Researcher: The target is a bacterial plasmid maintenance system killer protein: MATESDEASPQGPDQERAPPLYRDKRTARFANGERVREFQAFEEQAKKRLLILSAAVSRQGLMLLPSNRFEALGGDRKGQFSIRINQQWRICFEWPERSPRPFNIEIVDYH

The starting binder is a nanobody, numbered sequentially along its chain: QVQLVETGGGLVQAGGSLRLSCAASGNISNILAMGWYRQAPGKQRELVAAIDPLGGTKYADSVQGRFTISRDNAKNAVYLQMNSLTPEDTAVYFCNARALVTLLTLVPVDYWGQGTQVTVSS

Backbone model:
Amino acid sequence: MATESDEASPQGPDQERAPPLYRDKRTARFANGERVREFQAFEEQAKKRLLILSAAVSRQGLMLLPSNRFEALGGDRKGQFSIRINQQWRICFEWPERSPRPFNIEIVDYH
Amino acid sequence: QVQLVETGGGLVQAGGSLRLSCAASGNISNILAMGWYRQAPGKQRELVAAIDPLGGTKYADSVQGRFTISRDNAKNAVYLQMNSLTPEDTAVYFCNARALVTLLTLVPVDYWGQGTQVTVSS
Repeated sequence: MATESDEASPQGPDQERAPPLYRDKRTARFANGERVREFQAFEEQAKKRLLILSAAVSRQGLMLLPSNRFEALGGDRKGQFSIRINQQWRICFEWPERSPRPFNIEIVDYH
Repeated sequence: QVQLVETGGGLVQAGGSLRLSCAASGNISNILAMGWYRQAPGKQRELVAAIDPLGGTKYADSVQGRFTISRDNAKNAVYLQMNSLTPEDTAVYFCNARALVTLLTLVPVDYWGQGTQVTVSS
């Protein structure tokens, strides 16, 4: 049985009511180094793509790597963006221009 | 742990130029992005420029076109070329590195230099 942690963010309390870094506990645990069963088949690809997102300083910078297949999303995810892990799975996130980094990051089954 | 050392600050007249340098040492293989922030008296620290490993950059609107950030991966150094300086650019400039605490997790933290004063006289 996996040890559940209620710490979704990597560090510190939300003193200014900032949105969480990760949208769900599954993504947060994975980013923290835990094994996540649903991600097992593409674990290394997911780690690589999360690293790329974590290193980026701008949305436009993400477009410099064609394998990201950067998209602005619509519908229920309007206001979000994505980069691809593989043909089925993506990392979705919010990144308004004033934000120094993305937030509400989520690994999503998005076929 | 990452240590950052800034150089290149000083006093310059309006219209002049300065080049800031920042060298990183310590656990440098964990560094992702590097950049420069500045803080004027009574104001909040603001981003000036940042650069990532993909070559992506970000600039504050107030410095776009006048400042250029660059990175020397071999030296683990970042530079800020500042041209057409105005008194409004007067601030303490801080080098920043965003790095992983360990290579086993994807949780970045920010490291800061001690800052270097830039003063632009009219």

Modeller: All structures and binding outcomes here are computed, not measured.

Researcher: Is a nanobody mutant with lysine in place of Ala33, serine in place of Gly56 and glutamate in place of Val107 worse at binding?

Modeller: Yes, it is predicted to be far worse. Ala33 and Gly56 originally graze target Val57, while Val107 rests against target Ala31 and Asn32. Charges may suit these spots poorly, but no reliable pose emerges to show which change matters.

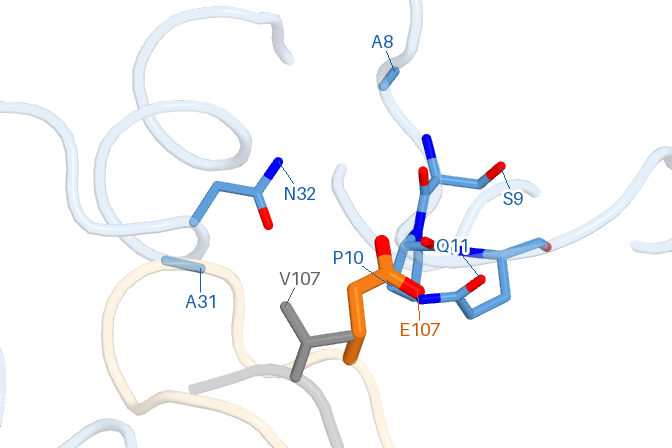
Glutamate (orange) in place of Val107 (gray), overlaid on the earlier pose, with target residues including Ala31 and Asn32 in blue. Each close-up shows one of several predicted models, with close polar atoms joined by dashes; the discussion ignores those that don't recur across predictions.

Researcher: Do glycine in place of Asp52, glutamate in place of Leu54 and proline in place of Leu106 strengthen binding?

Modeller: No, predicted binding gets much weaker. Gly52 loses aspartate's packing against target Ala56 and Val57, and Glu54 only skims the surface. Proline, lacking an amide hydrogen, gives up Leu106's backbone hydrogen bond with target Ala31. Either loss could contribute.

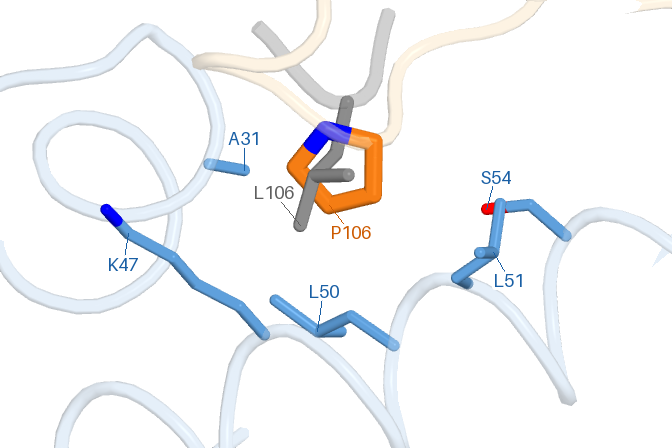
Proline in place of Leu106, with target Ala31, Leu50 and Leu51.

Researcher: Give me the expected outcome of phenylalanine in place of Leu100.

Modeller: Binding is likely impaired. Leu100 only brushes target Leu51, whereas the ring packs against it and target Ser54. However, binder Leu106 loses its own contact with Leu51, so the added bulk may displace a useful neighbour.

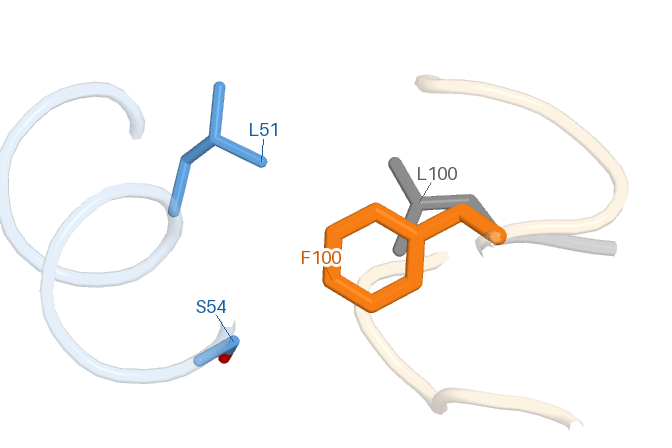
Phenylalanine in place of Leu100, with target Leu51 and Ser54.

Researcher: Explain what leucine in place of Gly55 and glycine in place of Leu106 do.

Modeller: They impair predicted binding. Leu55 hardly reaches target Leu64, while Gly106 loses the hydrogen bond with target Ala31 and the packing around target Leu50 and Leu51. The pose shifts, plausibly because a hydrophobic anchor is gone.

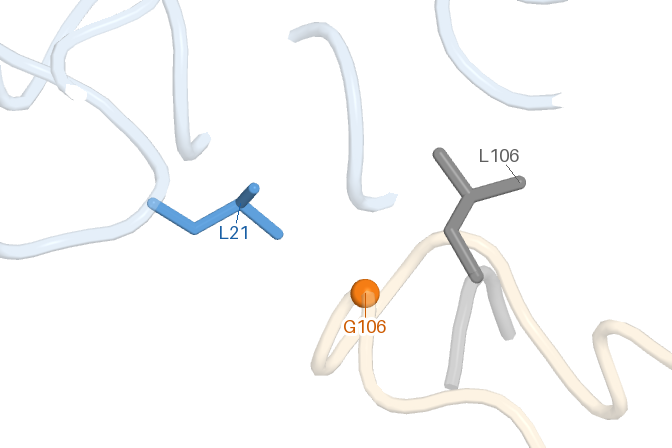
Glycine in place of Leu106, with target Leu21 and the old binder overlaid on the new pose.

Researcher: Should phenylalanine in place of Ala33 and valine in place of Ala50 enhance or reduce affinity?

Modeller: They are expected to reduce it greatly. Both alanines lie by target Val57, and the mutant has no dependable pose. There may be too little room for larger side chains at one or both positions.

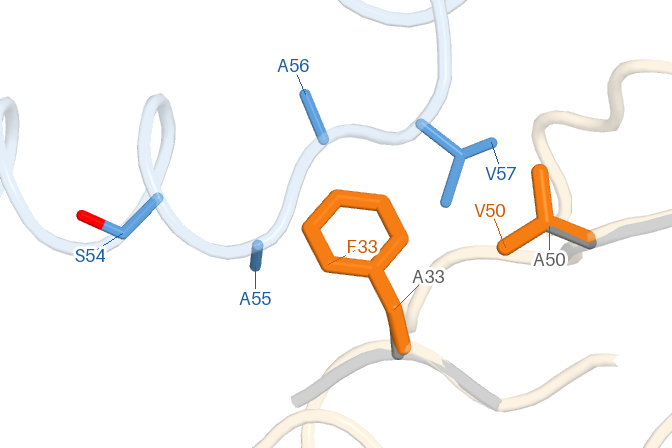
Phenylalanine in place of Ala33 and valine in place of Ala50, overlaid on the earlier pose beside target Ser54 through Val57.

Researcher: Is binding worse with phenylalanine in place of Asp52 and leucine in place of Asp110?

Modeller: Yes, far worse in the prediction. In the baseline, Asp52 fits against target Ala56 and Val57, and Asp110 forms a salt bridge with target Arg101. Leucine cannot keep that bridge and the ring may not fit, though the new arrangement is uncertain.

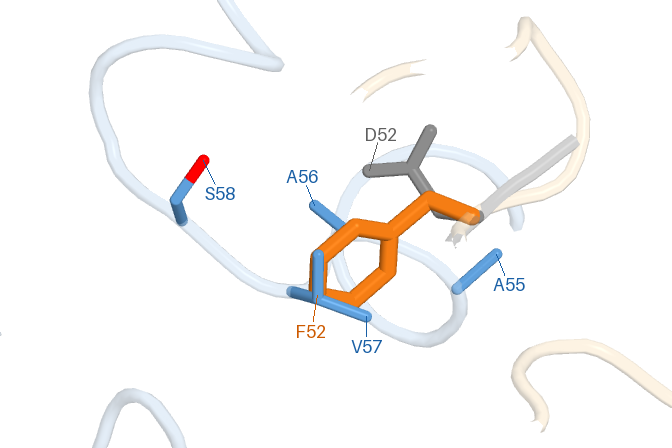
Phenylalanine in place of Asp52, overlaid on the earlier pose beside target Ala55 through Ser58.

Researcher: Does leucine in place of Asp52, alone, strengthen binding?

Modeller: No, modelled binding gets much weaker, with no convincing pose. Leucine is roughly aspartate's shape but nonpolar, which suggests that the site beside target Ala56 and Val57 needs more than filling.

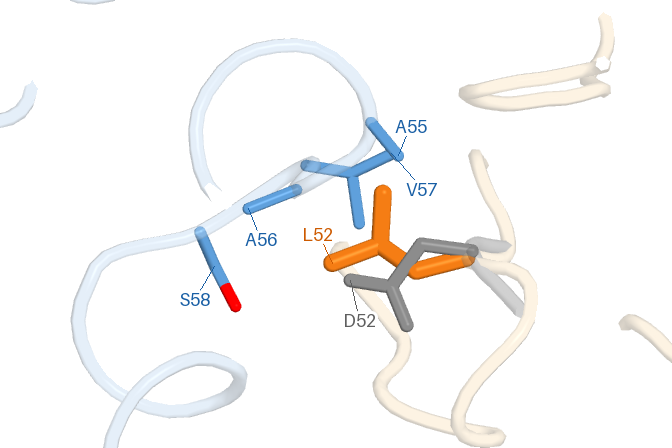
Leucine in place of Asp52, overlaid on the earlier pose beside target Ala55 through Ser58.

Researcher: What is expected from asparagine in place of Gly56, lysine in place of Arg98 and glutamate in place of Val107?

Modeller: Binding is likely severely impaired. Arg98 hydrogen-bonds to the target backbone at Ser54 and Ala56, which lysine may not reproduce, and glutamate again puts charge where valine meets target Ala31. Without a trustworthy pose, the cause stays open.

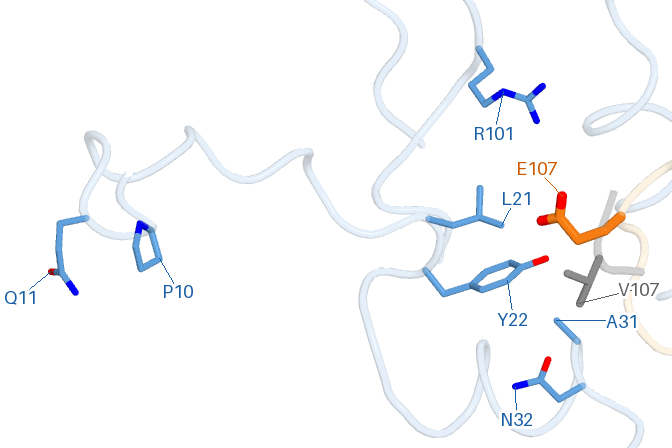
Glutamate in place of Val107, with target residues including Tyr22, Ala31 and Asn32.

Researcher: What do isoleucine in place of Leu54, alanine in place of Val109 and glutamine in place of Asp110 do?

Modeller: They enhance predicted binding, and this mutant becomes the baseline. Ile54 settles against target Leu65, which leucine only grazes, while position 109 makes no lasting contact either way. Better hydrophobic packing may outweigh losing Asp110's salt bridge with target Arg101 and some contacts elsewhere, but no change is isolated.

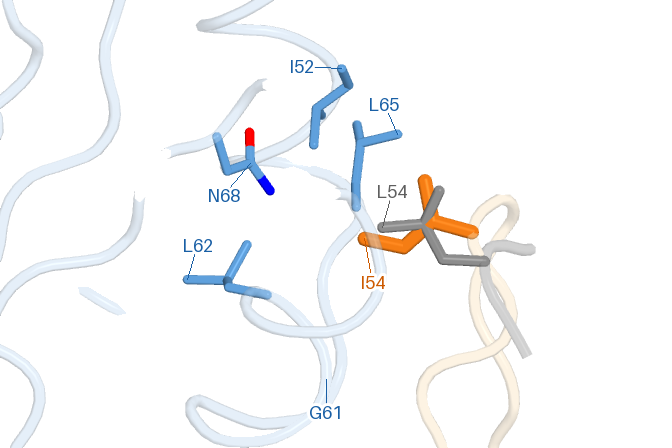
Isoleucine in place of Leu54, with target Ile52, Leu62 and Leu65.

Researcher: Should valine in place of Asn96, histidine in place of Arg98 and glycine in place of Leu104 enhance or reduce affinity?

Modeller: They are expected to do neither, so the baseline stays. Asn96 and Arg98 have no steady target contact in this baseline. In a shifted pose, Val96 still has none, His98 meets target Met1 and Glu4, and Gly104 makes a backbone hydrogen bond with target Gly33. The contacts don't explain why nothing is gained.

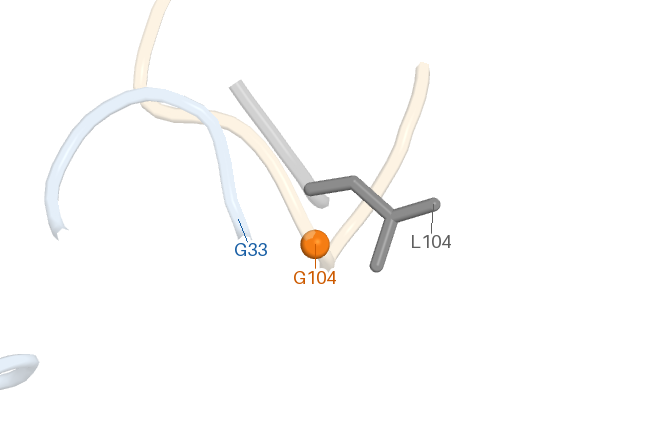
Glycine in place of Leu104, with target Gly33.

Researcher: Is binding worse with serine in place of Asp52, arginine in place of Lys58 and tryptophan in place of Leu106?

Modeller: Yes, it is computed to be far worse. The pose moves, Arg58 gains hydrogen bonds to the target backbone, and Trp106 lies against target Ala31, Leu50 and Leu51. But Ser52 loses aspartate's packing and the hydrogen bond it makes in this baseline to target Val57's backbone, which may outweigh those gains.

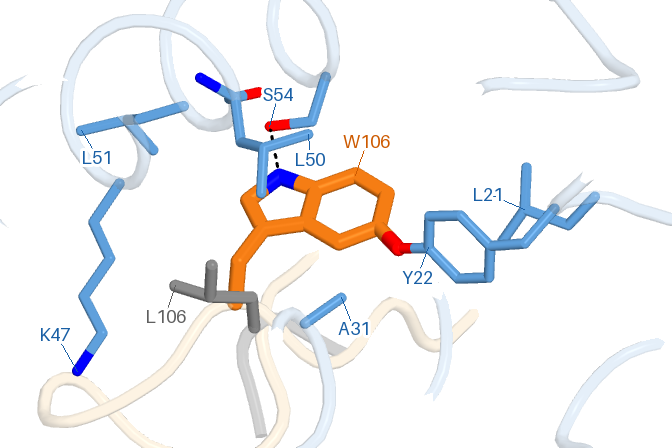
Tryptophan in place of Leu106, with target Ala31, Leu50 and Leu51.

Researcher: Do methionine in place of Pro53, tyrosine in place of Thr57 and histidine in place of Asn96 strengthen binding?

Modeller: No, predicted binding stays about the same, and they are not kept. Met53 retains contact with target Ala55 and adds Leu51. Tyr57 retains the backbone hydrogen bond to target Ser58 and adds one to Gln60, while His96 stays unengaged. Losing binder Ile54's contact with target Leu65 may offset the additions.

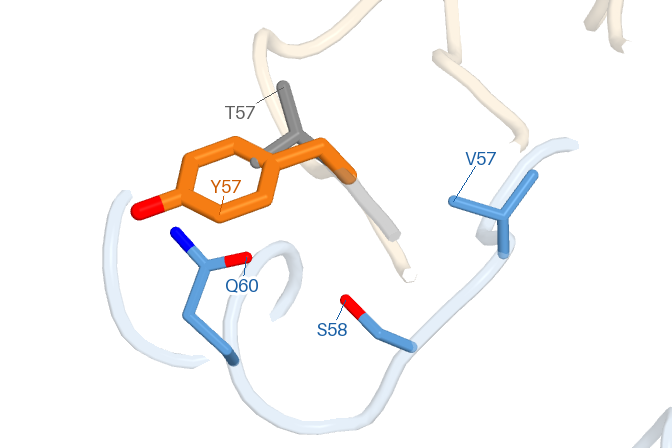
Tyrosine in place of Thr57, with target Val57, Ser58 and Gln60.

Researcher: Give me the expected outcome of glutamine in place of Asn96, isoleucine in place of Leu100 and phenylalanine in place of Leu104.

Modeller: Binding is likely comparable, so the baseline stands. Position 100 trades target Leu51 for Ser54 and Ala55, Phe104 sits more closely against target Asn32, and Gln96 finds no steady partner. These positions appear to tolerate some variation.

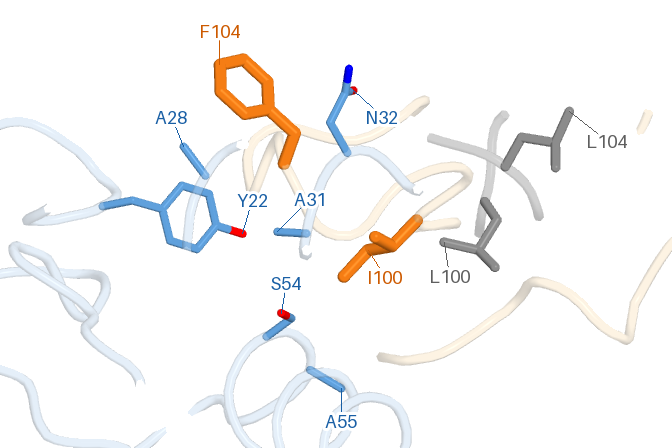
Phenylalanine in place of Leu104 and isoleucine in place of Leu100, with target Asn32, Ser54 and Ala55 and the old binder overlaid on the new pose.

Researcher: Explain what methionine in place of Asp52 does.

Modeller: It sharply impairs predicted binding and leaves the pose unresolved. Methionine is flexible, but probably cannot replace the carboxylate's hydrogen bond to target Val57's backbone.

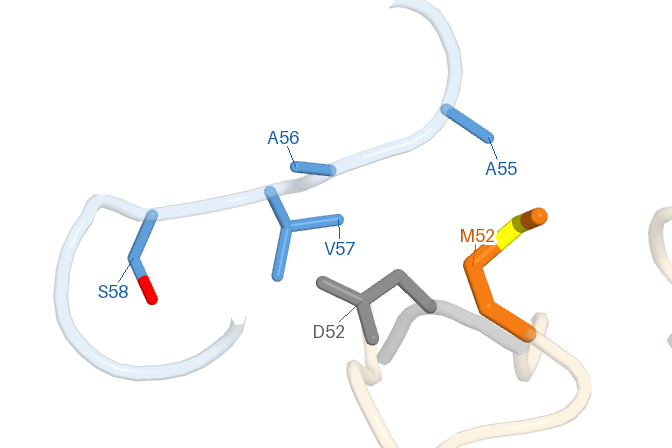
Methionine in place of Asp52, with target Ala55 through Ser58.

Researcher: Should lysine in place of Pro108 enhance or reduce affinity?

Modeller: It is expected to enhance it, and joins the baseline. Proline has no stable contact, whereas lysine packs against target Ser54 and hydrogen-bonds to it. The pose shifts, so freeing the CDR3 loop from proline's constraint may also help.

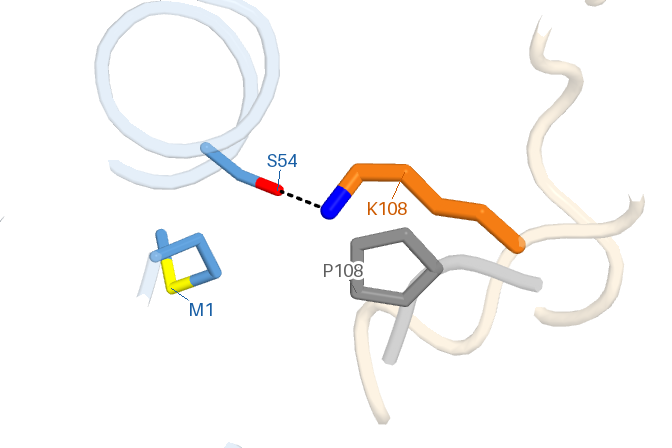
Lysine in place of Pro108, with target Met1 and Ser54.

Researcher: Is the mutant with glutamine in place of Asp52 worse at binding?

Modeller: Yes, it is predicted to be far worse, and cannot be placed reliably. Polarity alone seems insufficient beside target Val57. Aspartate's shorter reach, its charge or both probably matter.

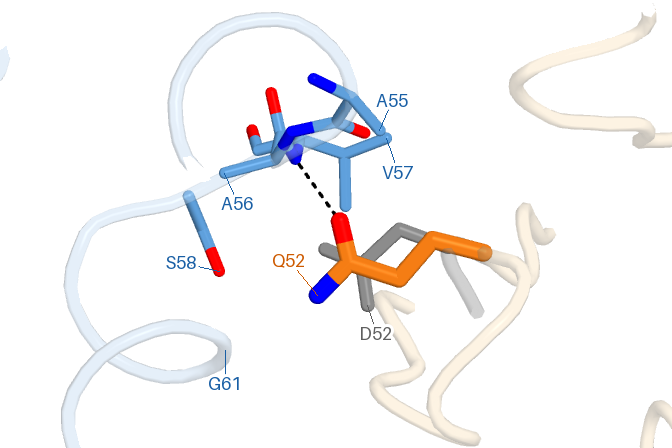
Glutamine in place of Asp52, with target Ala55 through Ser58 and Gly61.

Researcher: Do tryptophan in place of Leu106 and aspartate in place of Gln110 strengthen binding?

Modeller: Yes, they strengthen predicted binding, and both are carried forward. Leu106 contacts target Leu50, Leu51 and Ser54. Tryptophan instead nestles among target Leu21, Leu53, Ser54, Arg101, Pro102 and Ile105 and hydrogen-bonds to target Tyr22, a setting suited to a broad ring with a polar NH. The restored Asp110 adds a backbone hydrogen bond with target Thr3, so either change may contribute. The earlier Trp106 mutant lacks Asp52 and Lys108 and places the ring elsewhere, suggesting that context matters.

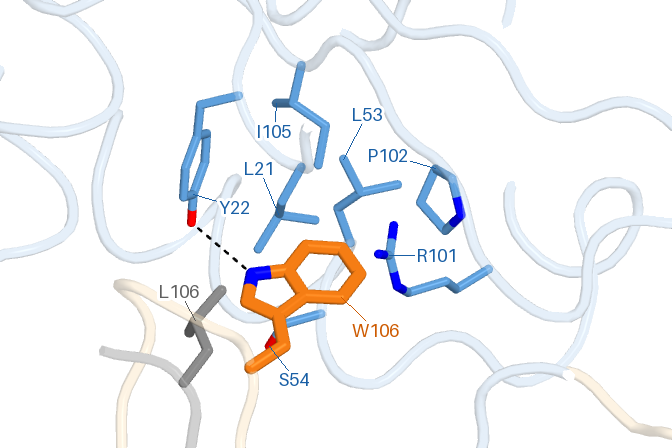
Tryptophan in place of Leu106, with target Leu21, Tyr22, Leu53 and Ile105 and the old binder overlaid on the new pose.

Researcher: What is expected from valine in place of Gly56 and histidine in place of Asp110?

Modeller: Binding is likely greatly impaired. Neither new residue holds a contact, and the bond with target Thr3 disappears. As the pose shifts, binder Ala50 loses its packing against target Val57, and Asp52 its hydrogen bond there. Valine may distort the CDR2 loop, but its effect cannot be separated from histidine's.

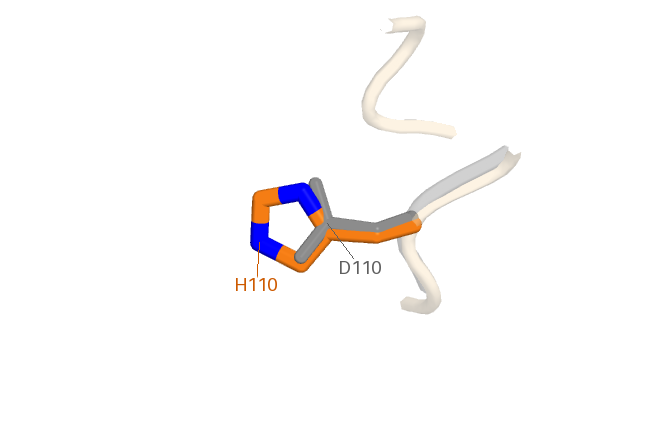
Histidine in place of Asp110, with the old binder overlaid on the new pose and no target residue near enough to draw.

Researcher: Which design comes out best overall?

Modeller: The one with Ile54, Trp106, Lys108 and Ala109, predicted to bind far better than the start: QVQLVETGGGLVQAGGSLRLSCAASGNISNILAMGWYRQAPGKQRELVAAIDPIGGTKYADSVQGRFTISRDNAKNAVYLQMNSLTPEDTAVYFCNARALVTLLTWVKADYWGQGTQVTVSS

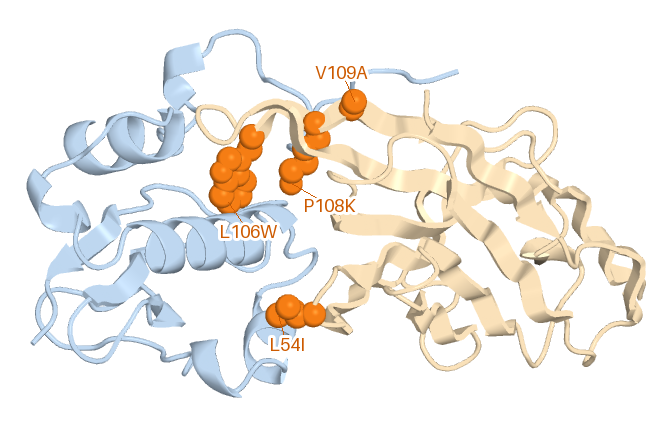
The final complex, with the target pale blue, the binder pale orange and side chains that differ from the start as orange spheres.

Researcher: What does this target want from a binder?

Modeller: The predictions favor a close CDR2 fit around target Ala55 through Ser58. The clearest requirement is binder Asp52, whose short carboxylate hydrogen-bonds to target Val57's backbone. Around it, the favored design has a small Ala50 and a hydrophobic Ile54, which meets target Ile52 and Leu65.

In CDR3, they favor Lys108 by target Ser54 and, in that setting, aromatic Trp106 by target Leu21 and Tyr22. Binder Leu103 covers target Ala31, Leu50 and Leu51, while the backbones of Lys108 and Asp110 pair with the target's N-terminal stretch.

They argue against replacing binder Asp52, and against phenylalanine at 100, at least in the starting design. Enlarging Ala33, Ala50 or Gly56, putting glutamate at 107, or putting glycine or proline at 106 also looks unfavorable, although those changes appear only in combinations.